Biochemist: The target is a MoaD/ThiS family protein: MRIRLLGSLKVYSGKEELVIKIDGKVKLRDLLVSLVKLEPSLSRAIEADGRVKPGYLVFINDADYMVYQGLDTEVSDEDIITLMPISHGGSPRHM

The starting design is an antibody Fv: VH: QVQLVQSGAEVKKPGASVKVSCKASGYTFTDHRMHWVRQAPGQGLEWMGEIGASSGKTNYNEKFKSRVTMTRDTSTSTVYMELSSLRSEDTAVYYCARLAKFTALDLWGQGTTVTVSS VL: DIQMTQSPSSLSASVGDRVTITCRASQGISKLFAWYQQKPGKAPKLLIYSADTLQTGVPSRFSGSGSGTDFTFTISSLQPEDIATYYCQQAYGDTVTFGQGTKLEIK

Predicted starting complex, target first:
Amino acid sequence: MRIRLLGSLKVYSGKEELVIKIDGKVKLRDLLVSLVKLEPSLSRAIEADGRVKPGYLVFINDADYMVYQGLDTEVSDEDIITLMPISHGGSPRHM
Amino acid sequence: QVQLVQSGAEVKKPGASVKVSCKASGYTFTDHRMHWVRQAPGQGLEWMGEIGASSGKTNYNEKFKSRVTMTRDTSTSTVYMELSSLRSEDTAVYYCARLAKFTALDLWGQGTTVTVSS
Amino acid sequence: DIQMTQSPSSLSASVGDRVTITCRASQGISKLFAWYQQKPGKAPKLLIYSADTLQTGVPSRFSGSGSGTDFTFTISSLQPEDIATYYCQQAYGDTVTFGQGTKLEIK
């Protein structure tokens, strides 16, 4: 599974991506909790319990995670996760 | 009981093949990847490769990729590692190990001693 | 492949001593890193995953730290049962690499 880190998250982590192996399906929440443990700079965007902080976006492939089942969305090794700051204006959460 | 149980010790001639089995019990077999790690006498740990228990997809260390084949049987919760064209330097203890928490091998088999004598 | 340089290769210490083992990765691996203990004739045992998180059932005298390229393993007060070889492991990307091991003996 590829985790793309864009904008300031690329700068803070020093990486454009993380590559991890998963077998079967995992909930996005559990993935995000694990990512913060593995790359601590991601605590800027992700709470310790896996919630996305205001001012950040999480995409599963090409769509915002809230388009699916939010943090309960099941993801697999073929999925691409993208973490990025909102460039201007609002957050997905104030809709 | 959560465990990995491997097949018994093997003695082989150079040029032969060996197939080691690793049976999982006490957990959901298809939730985890399985790794194979060997250890020659008095030496460190050497990663050979991994297989997805659900997908059957393999990833081999380049050193072994021409001689190693990993398979699994989900109906018996068993993984197999076959090493062909054996040499004396393949004498080692062979371990299966379960991947958990993305990065860690949290459950190991008891090891299978393979002896290759000239 | 990511190379893991572990040091020292062997270490002799007294019961009650603080023991430190280091591991360096040839490139940044974040916290995709673990420590293992192996006693003679036994399979390795996971002690620490994600660089600094104790595996369940592991005594609190064991600890790990680090991120990126430099990782440290510490036993705060050496016990007789800690005689073993210790291995670091990276699992960044598609490969797994172990350090060469540190054999720990009691004086």

How does it sit, numbering each chain sequentially?

Structural biologist: Every structure and binding effect here is computed, not measured. VH F102, in CDR-H3, rests against target I20, I22, L31 and S34. Target loop residue D23 touches VH R33 and makes backbone hydrogen bonds with VH A53 and S54. In CDR-L1, VL S30 hydrogen-bonds to target K15 and E39, while VL K31 and L32 meet the helix at target L38. In CDR-L3, VL G93 pairs its backbone with target V19, and VL D94 forms a salt bridge with target K21.

Biochemist: Does S to R at VL position 30 leave affinity intact?

Structural biologist: No, predicted affinity drops sharply. Serine hydrogen-bonds to target K15 and E39, whereas the arginine variant cannot be placed reliably. A long, positive side chain may be hard to fit beside that lysine.

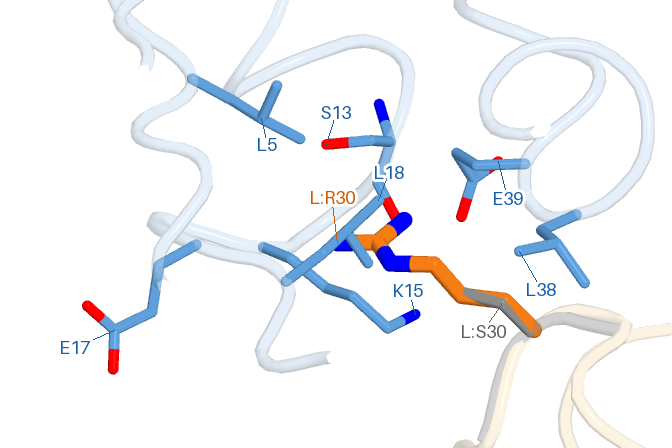
S to R at VL position 30, overlaid on the parent's pose near target K15, L38 and E39, with the old side chain gray, the new orange and target residues blue. Throughout, dashed lines are the polar contacts of just the one model drawn; the text goes by what most predictions agree on, which may be fewer bonds.

Biochemist: Is binding lost with Y to I at VL position 92?

Structural biologist: No, it's predicted to be preserved. This CDR-L3 tyrosine only grazes target K15, E17 and L18, and isoleucine only grazes V19, so little seems at stake.

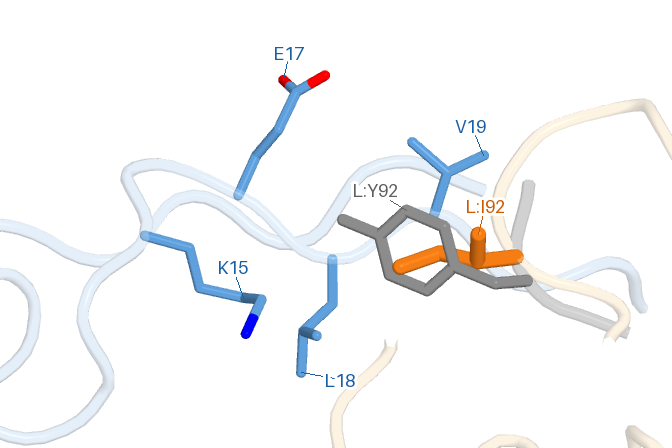
Y to I at VL position 92, with target K15, E17, L18 and V19.

Biochemist: Does S to F at VH position 55 strengthen the hold?

Structural biologist: No, modelled binding stays roughly level. Serine brushes target D23, and phenylalanine finds no lasting partner. Target K15 trades its hydrogen bond with VL S30 for a backbone one with VL G28.

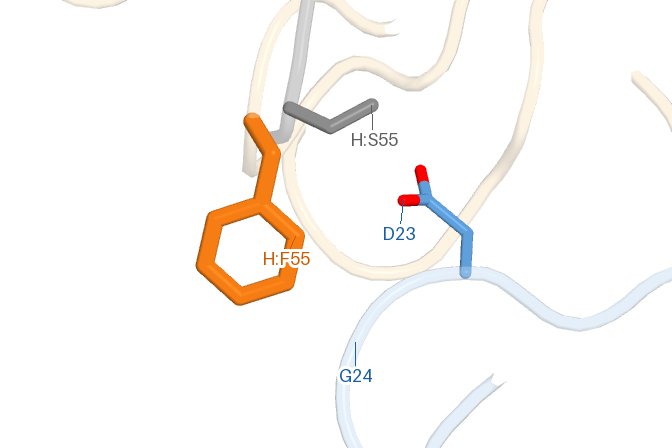
S to F at VH position 55, with target D23 and G24.

Biochemist: Does affinity survive F to Y at VH position 102?

Structural biologist: Predicted affinity actually increases, and this becomes the parent. Tyrosine keeps the contacts with target I20, I22, L31 and S34 and adds L38. The ring still suits this largely hydrophobic patch between strand and helix, and the fuller coverage may explain the gain.

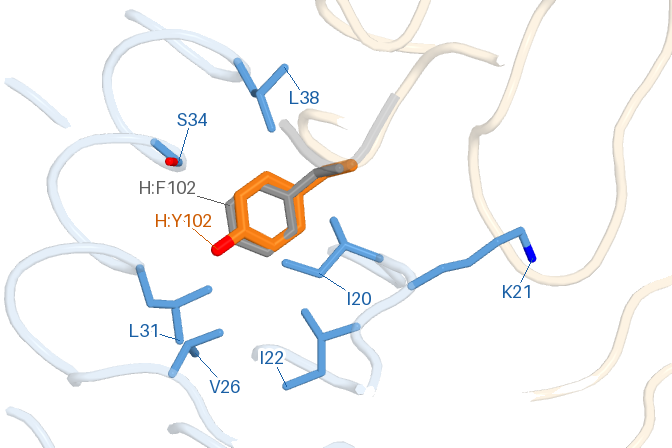
F to Y at VH position 102, with target I20, I22, L31, S34 and L38.

Biochemist: Does D to T at VL position 94 cost any binding?

Structural biologist: No, predicted binding holds. In this parent the aspartate meets target K21 through a backbone hydrogen bond, which threonine also makes without needing a charge.

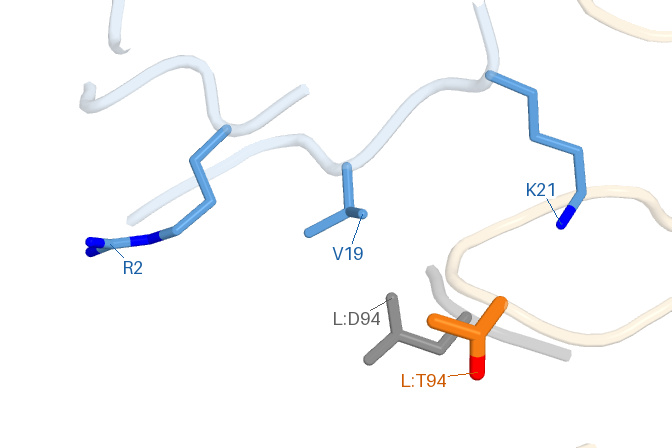
D to T at VL position 94, with target R2, V19 and K21.

Biochemist: Does H to R at VH position 32 tighten binding?

Structural biologist: No, predicted binding gets weaker. Both residues merely skim target D23, so the contacts don't explain it. Arginine forms no salt bridge there, and may fit CDR-H1 poorly.

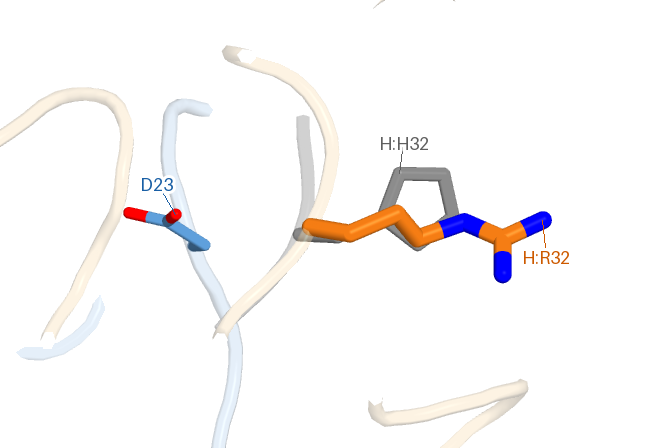
H to R at VH position 32, with target D23.

Biochemist: Does G to A at VL position 28 leave affinity intact?

Structural biologist: Yes, as modelled. Either residue only brushes target K15, so this edge of CDR-L1 appears to have room for a methyl group.

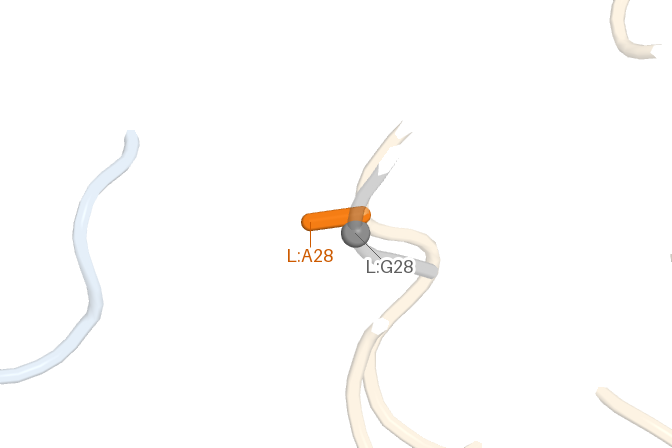
G to A at VL position 28, with no target residue near enough to draw.

Biochemist: Is binding lost with three substitutions together: H to S at VH position 32, Y to Q at VH position 102 and K to V at VL position 31?

Structural biologist: Yes, predicted binding declines steeply, and no dependable pose emerges. In the parent, VH H32 is marginal, but VH Y102 covers the hydrophobic patch, and VL K31 lies against target L38 and P40, pairing backbones with L38. Disturbing those two is a plausible cause, though this step can't apportion the loss.

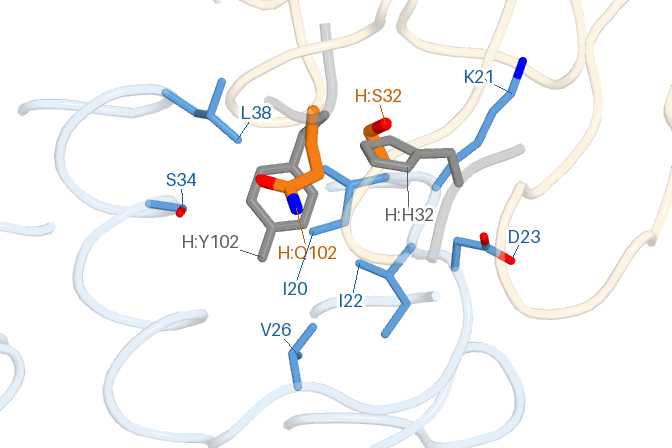
Y to Q at VH position 102 and H to S at VH position 32, with target I20, I22, D23, S34 and L38.

Biochemist: Does L to F at VH position 99 strengthen the hold?

Structural biologist: Yes, it strengthens predicted binding and is carried forward. Leucine hardly reaches target K21, while phenylalanine lies against it, probably because a broad ring suits lysine's hydrocarbon stem. VL L32 also gains target I20, though VH R33 loses its packing against K21 and VH T103 loses L38.

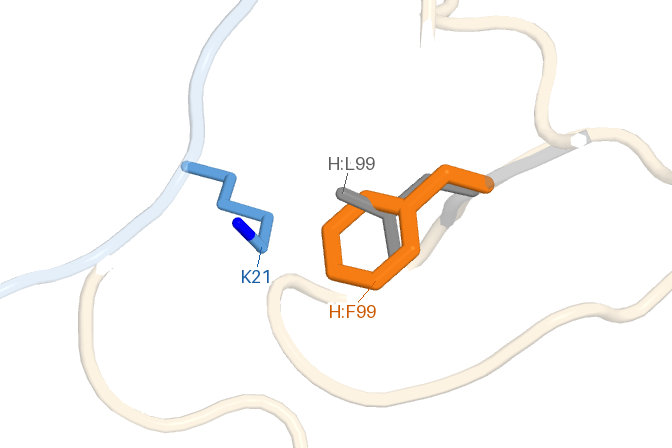
L to F at VH position 99, with target K21.

Biochemist: Is affinity maintained with H to N at VH position 32?

Structural biologist: Yes, predicted affinity is intact. Asparagine skims target D23 as histidine does, and VL S30 loses some packing against target E39. A compact, neutral residue seems easier to accommodate here than arginine.

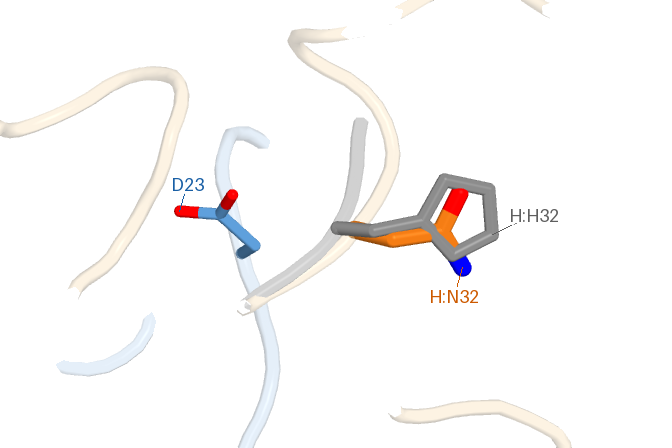
H to N at VH position 32, with target D23.

Biochemist: Is binding lost with S to D at VH position 54?

Structural biologist: No, it's expected to be preserved. The backbone hydrogen bond to target D23 goes, and aspartate just grazes G24. Neighbouring acids might repel each other, yet no clear penalty appears.

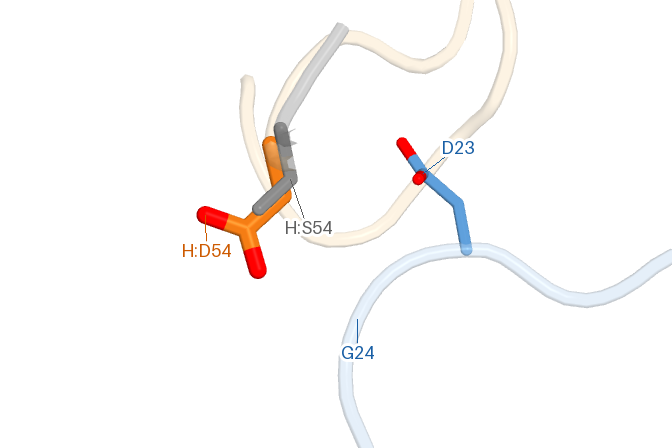
S to D at VH position 54, with target D23 and G24.

Biochemist: Does S to P at VL position 30 improve the grip?

Structural biologist: No, predicted binding gets much weaker. Proline touches target K15 and L18 but gives up the hydrogen bonds to K15 and E39. VL L32 gains target L38, VH Y102 loses it, and VL Y92 shifts from target K15 to V19. Taken with the arginine result, this suggests the site wants serine's small hydroxyl.

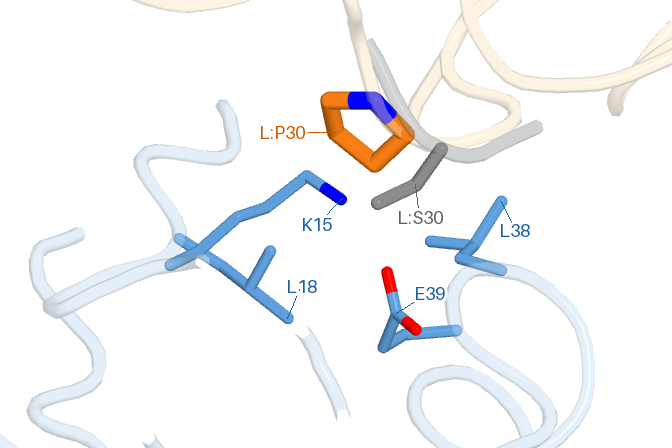
S to P at VL position 30, with target K15, L18, L38 and E39.

Biochemist: Does affinity stay intact with S to T at VH position 54, A to I at VH position 100 and L to F at VL position 32 together?

Structural biologist: Predicted affinity rises, making this the parent. VH T54 keeps the backbone bond to target D23 and adds contact with G24. VL F32 spans target I20 and L38, where leucine reached only I20. VH position 100 has no stable contact before or after.

Elsewhere, VH S55 gains hydrogen bonds to target D23, and VH T103 regains L38. VH R33 loses its bond to the target I22 backbone and its salt bridge with D77, and VH F99 loses its packing against K21. Better hydrophobic coverage and a better-held loop may outweigh those losses, but no single substitution can take the credit.

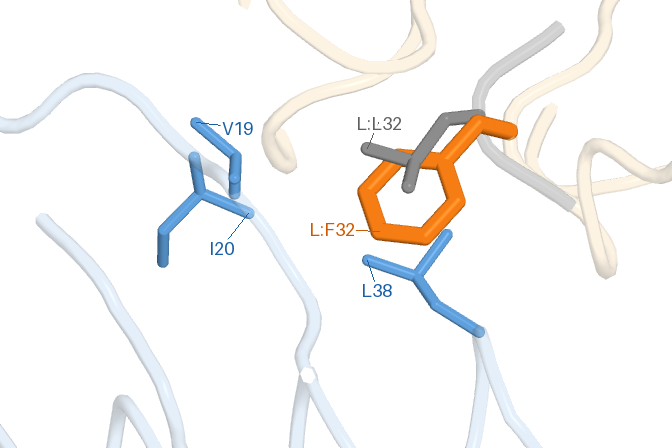
L to F at VL position 32, with target V19, I20 and L38.

Biochemist: Does binding suffer with K to Y at VH position 101?

Structural biologist: No, modelled binding is preserved. Both residues hardly touch target L38, so the ring apparently adds little useful packing.

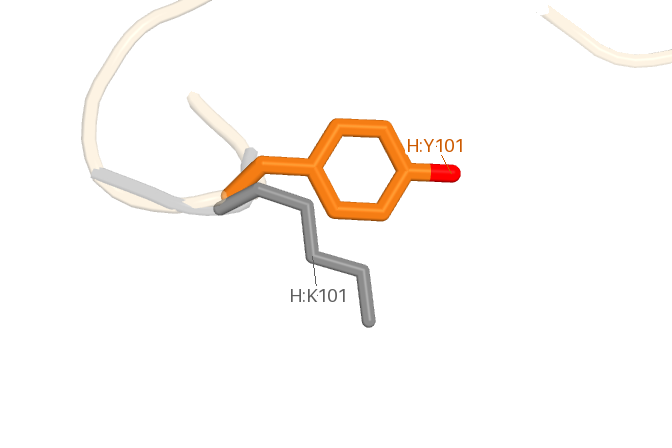
K to Y at VH position 101, with no target residue near enough to draw.

Biochemist: Does D to T at VL position 94 strengthen binding in this parent?

Structural biologist: No, predicted binding stays roughly where it is. Here aspartate forms a salt bridge with target K21, and threonine has no persistent contact. The bridge seems dispensable, perhaps because water competes for both charges.

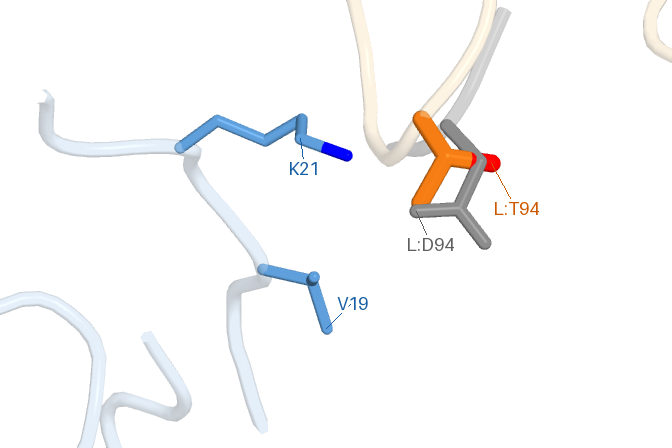
D to T at VL position 94, with target V19 and K21.

Biochemist: Does D to S at VH position 31 leave affinity intact?

Structural biologist: Yes, in the prediction. Neither residue engages the target consistently, so removing this CDR-H1 charge seems to matter little.

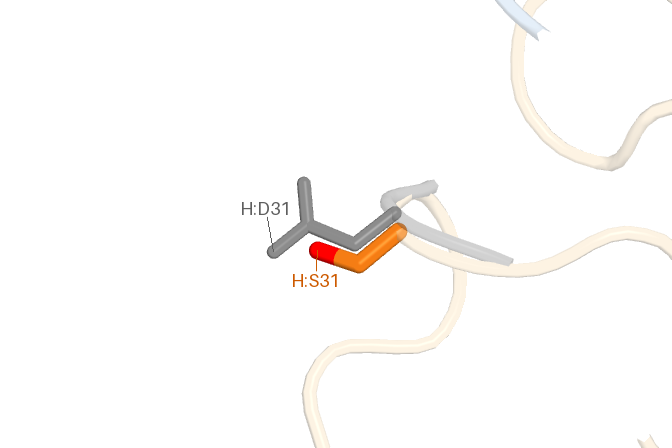
D to S at VH position 31, with no target residue near enough to draw.

Biochemist: Is binding lost with A to P at VH position 53?

Structural biologist: No, it's predicted to hold. Proline, which has no backbone NH, loses alanine's hydrogen bond to target D23 and only brushes it. VH T54 gains a hydrogen bond to D23, which may compensate.

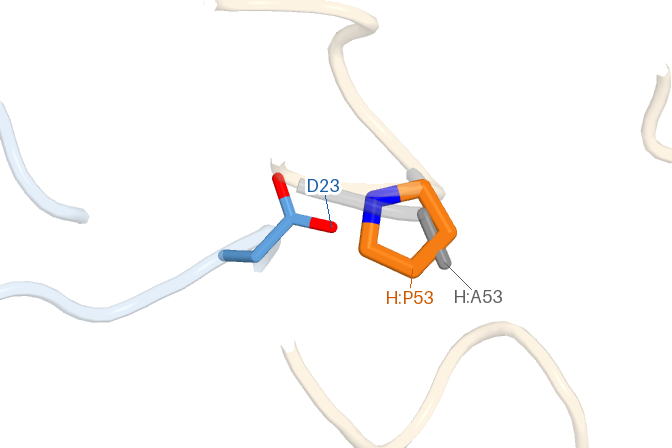
A to P at VH position 53, with target D23.

Biochemist: Does K to F at VL position 31 strengthen the hold?

Structural biologist: No, predicted binding is far weaker. Phenylalanine keeps the backbone bond to target L38 and the packing against L38 and P40, so the contacts don't account for the drop. Lysine's flexibility or charge may matter.

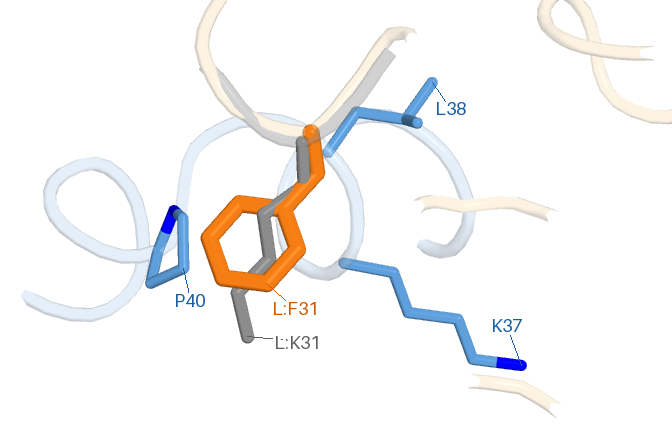
K to F at VL position 31, with target K37, L38 and P40.

Biochemist: Which design comes out best overall?

Structural biologist: The one carrying T54, F99, I100 and Y102 in VH and F32 in VL: VH: QVQLVQSGAEVKKPGASVKVSCKASGYTFTDHRMHWVRQAPGQGLEWMGEIGATSGKTNYNEKFKSRVTMTRDTSTSTVYMELSSLRSEDTAVYYCARFIKYTALDLWGQGTTVTVSS VL: DIQMTQSPSSLSASVGDRVTITCRASQGISKFFAWYQQKPGKAPKLLIYSADTLQTGVPSRFSGSGSGTDFTFTISSLQPEDIATYYCQQAYGDTVTFGQGTKLEIK

Its predicted binding is far better than the starting design's, with moderate confidence in the interface.

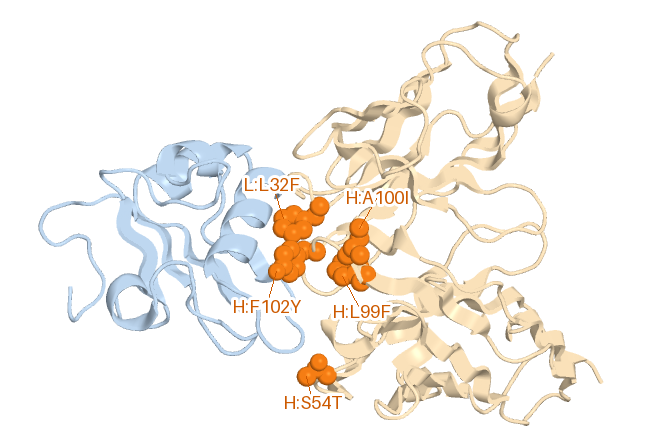
The final complex, with the target pale blue, the binder pale orange and side chains that differ from the start as orange spheres.

Biochemist: So what does this target want from a binder?

Structural biologist: The predictions favor aromatic cover for the patch around target I20, L31 and L38. Tyrosine at VH position 102 does better than phenylalanine, and VL F32 fits alongside, though it arrives with other substitutions. They also favor phenylalanine at VH position 99, near target K21, even if that packing doesn't persist. Target D23 is held by backbone and hydroxyl hydrogen bonds from the small residues at VH positions 53 to 55, where single substitutions are tolerated, as is losing the VL D94 salt bridge.

CDR-L1 is less forgiving. The predictions favor keeping serine at VL position 30, beside target K15 and E39, and lysine at VL position 31, against target L38 and P40. They argue against arginine or proline at the former, phenylalanine at the latter, and arginine at VH position 32. Rings that find no real partner, as at VH positions 55 and 101, bring no predicted gain.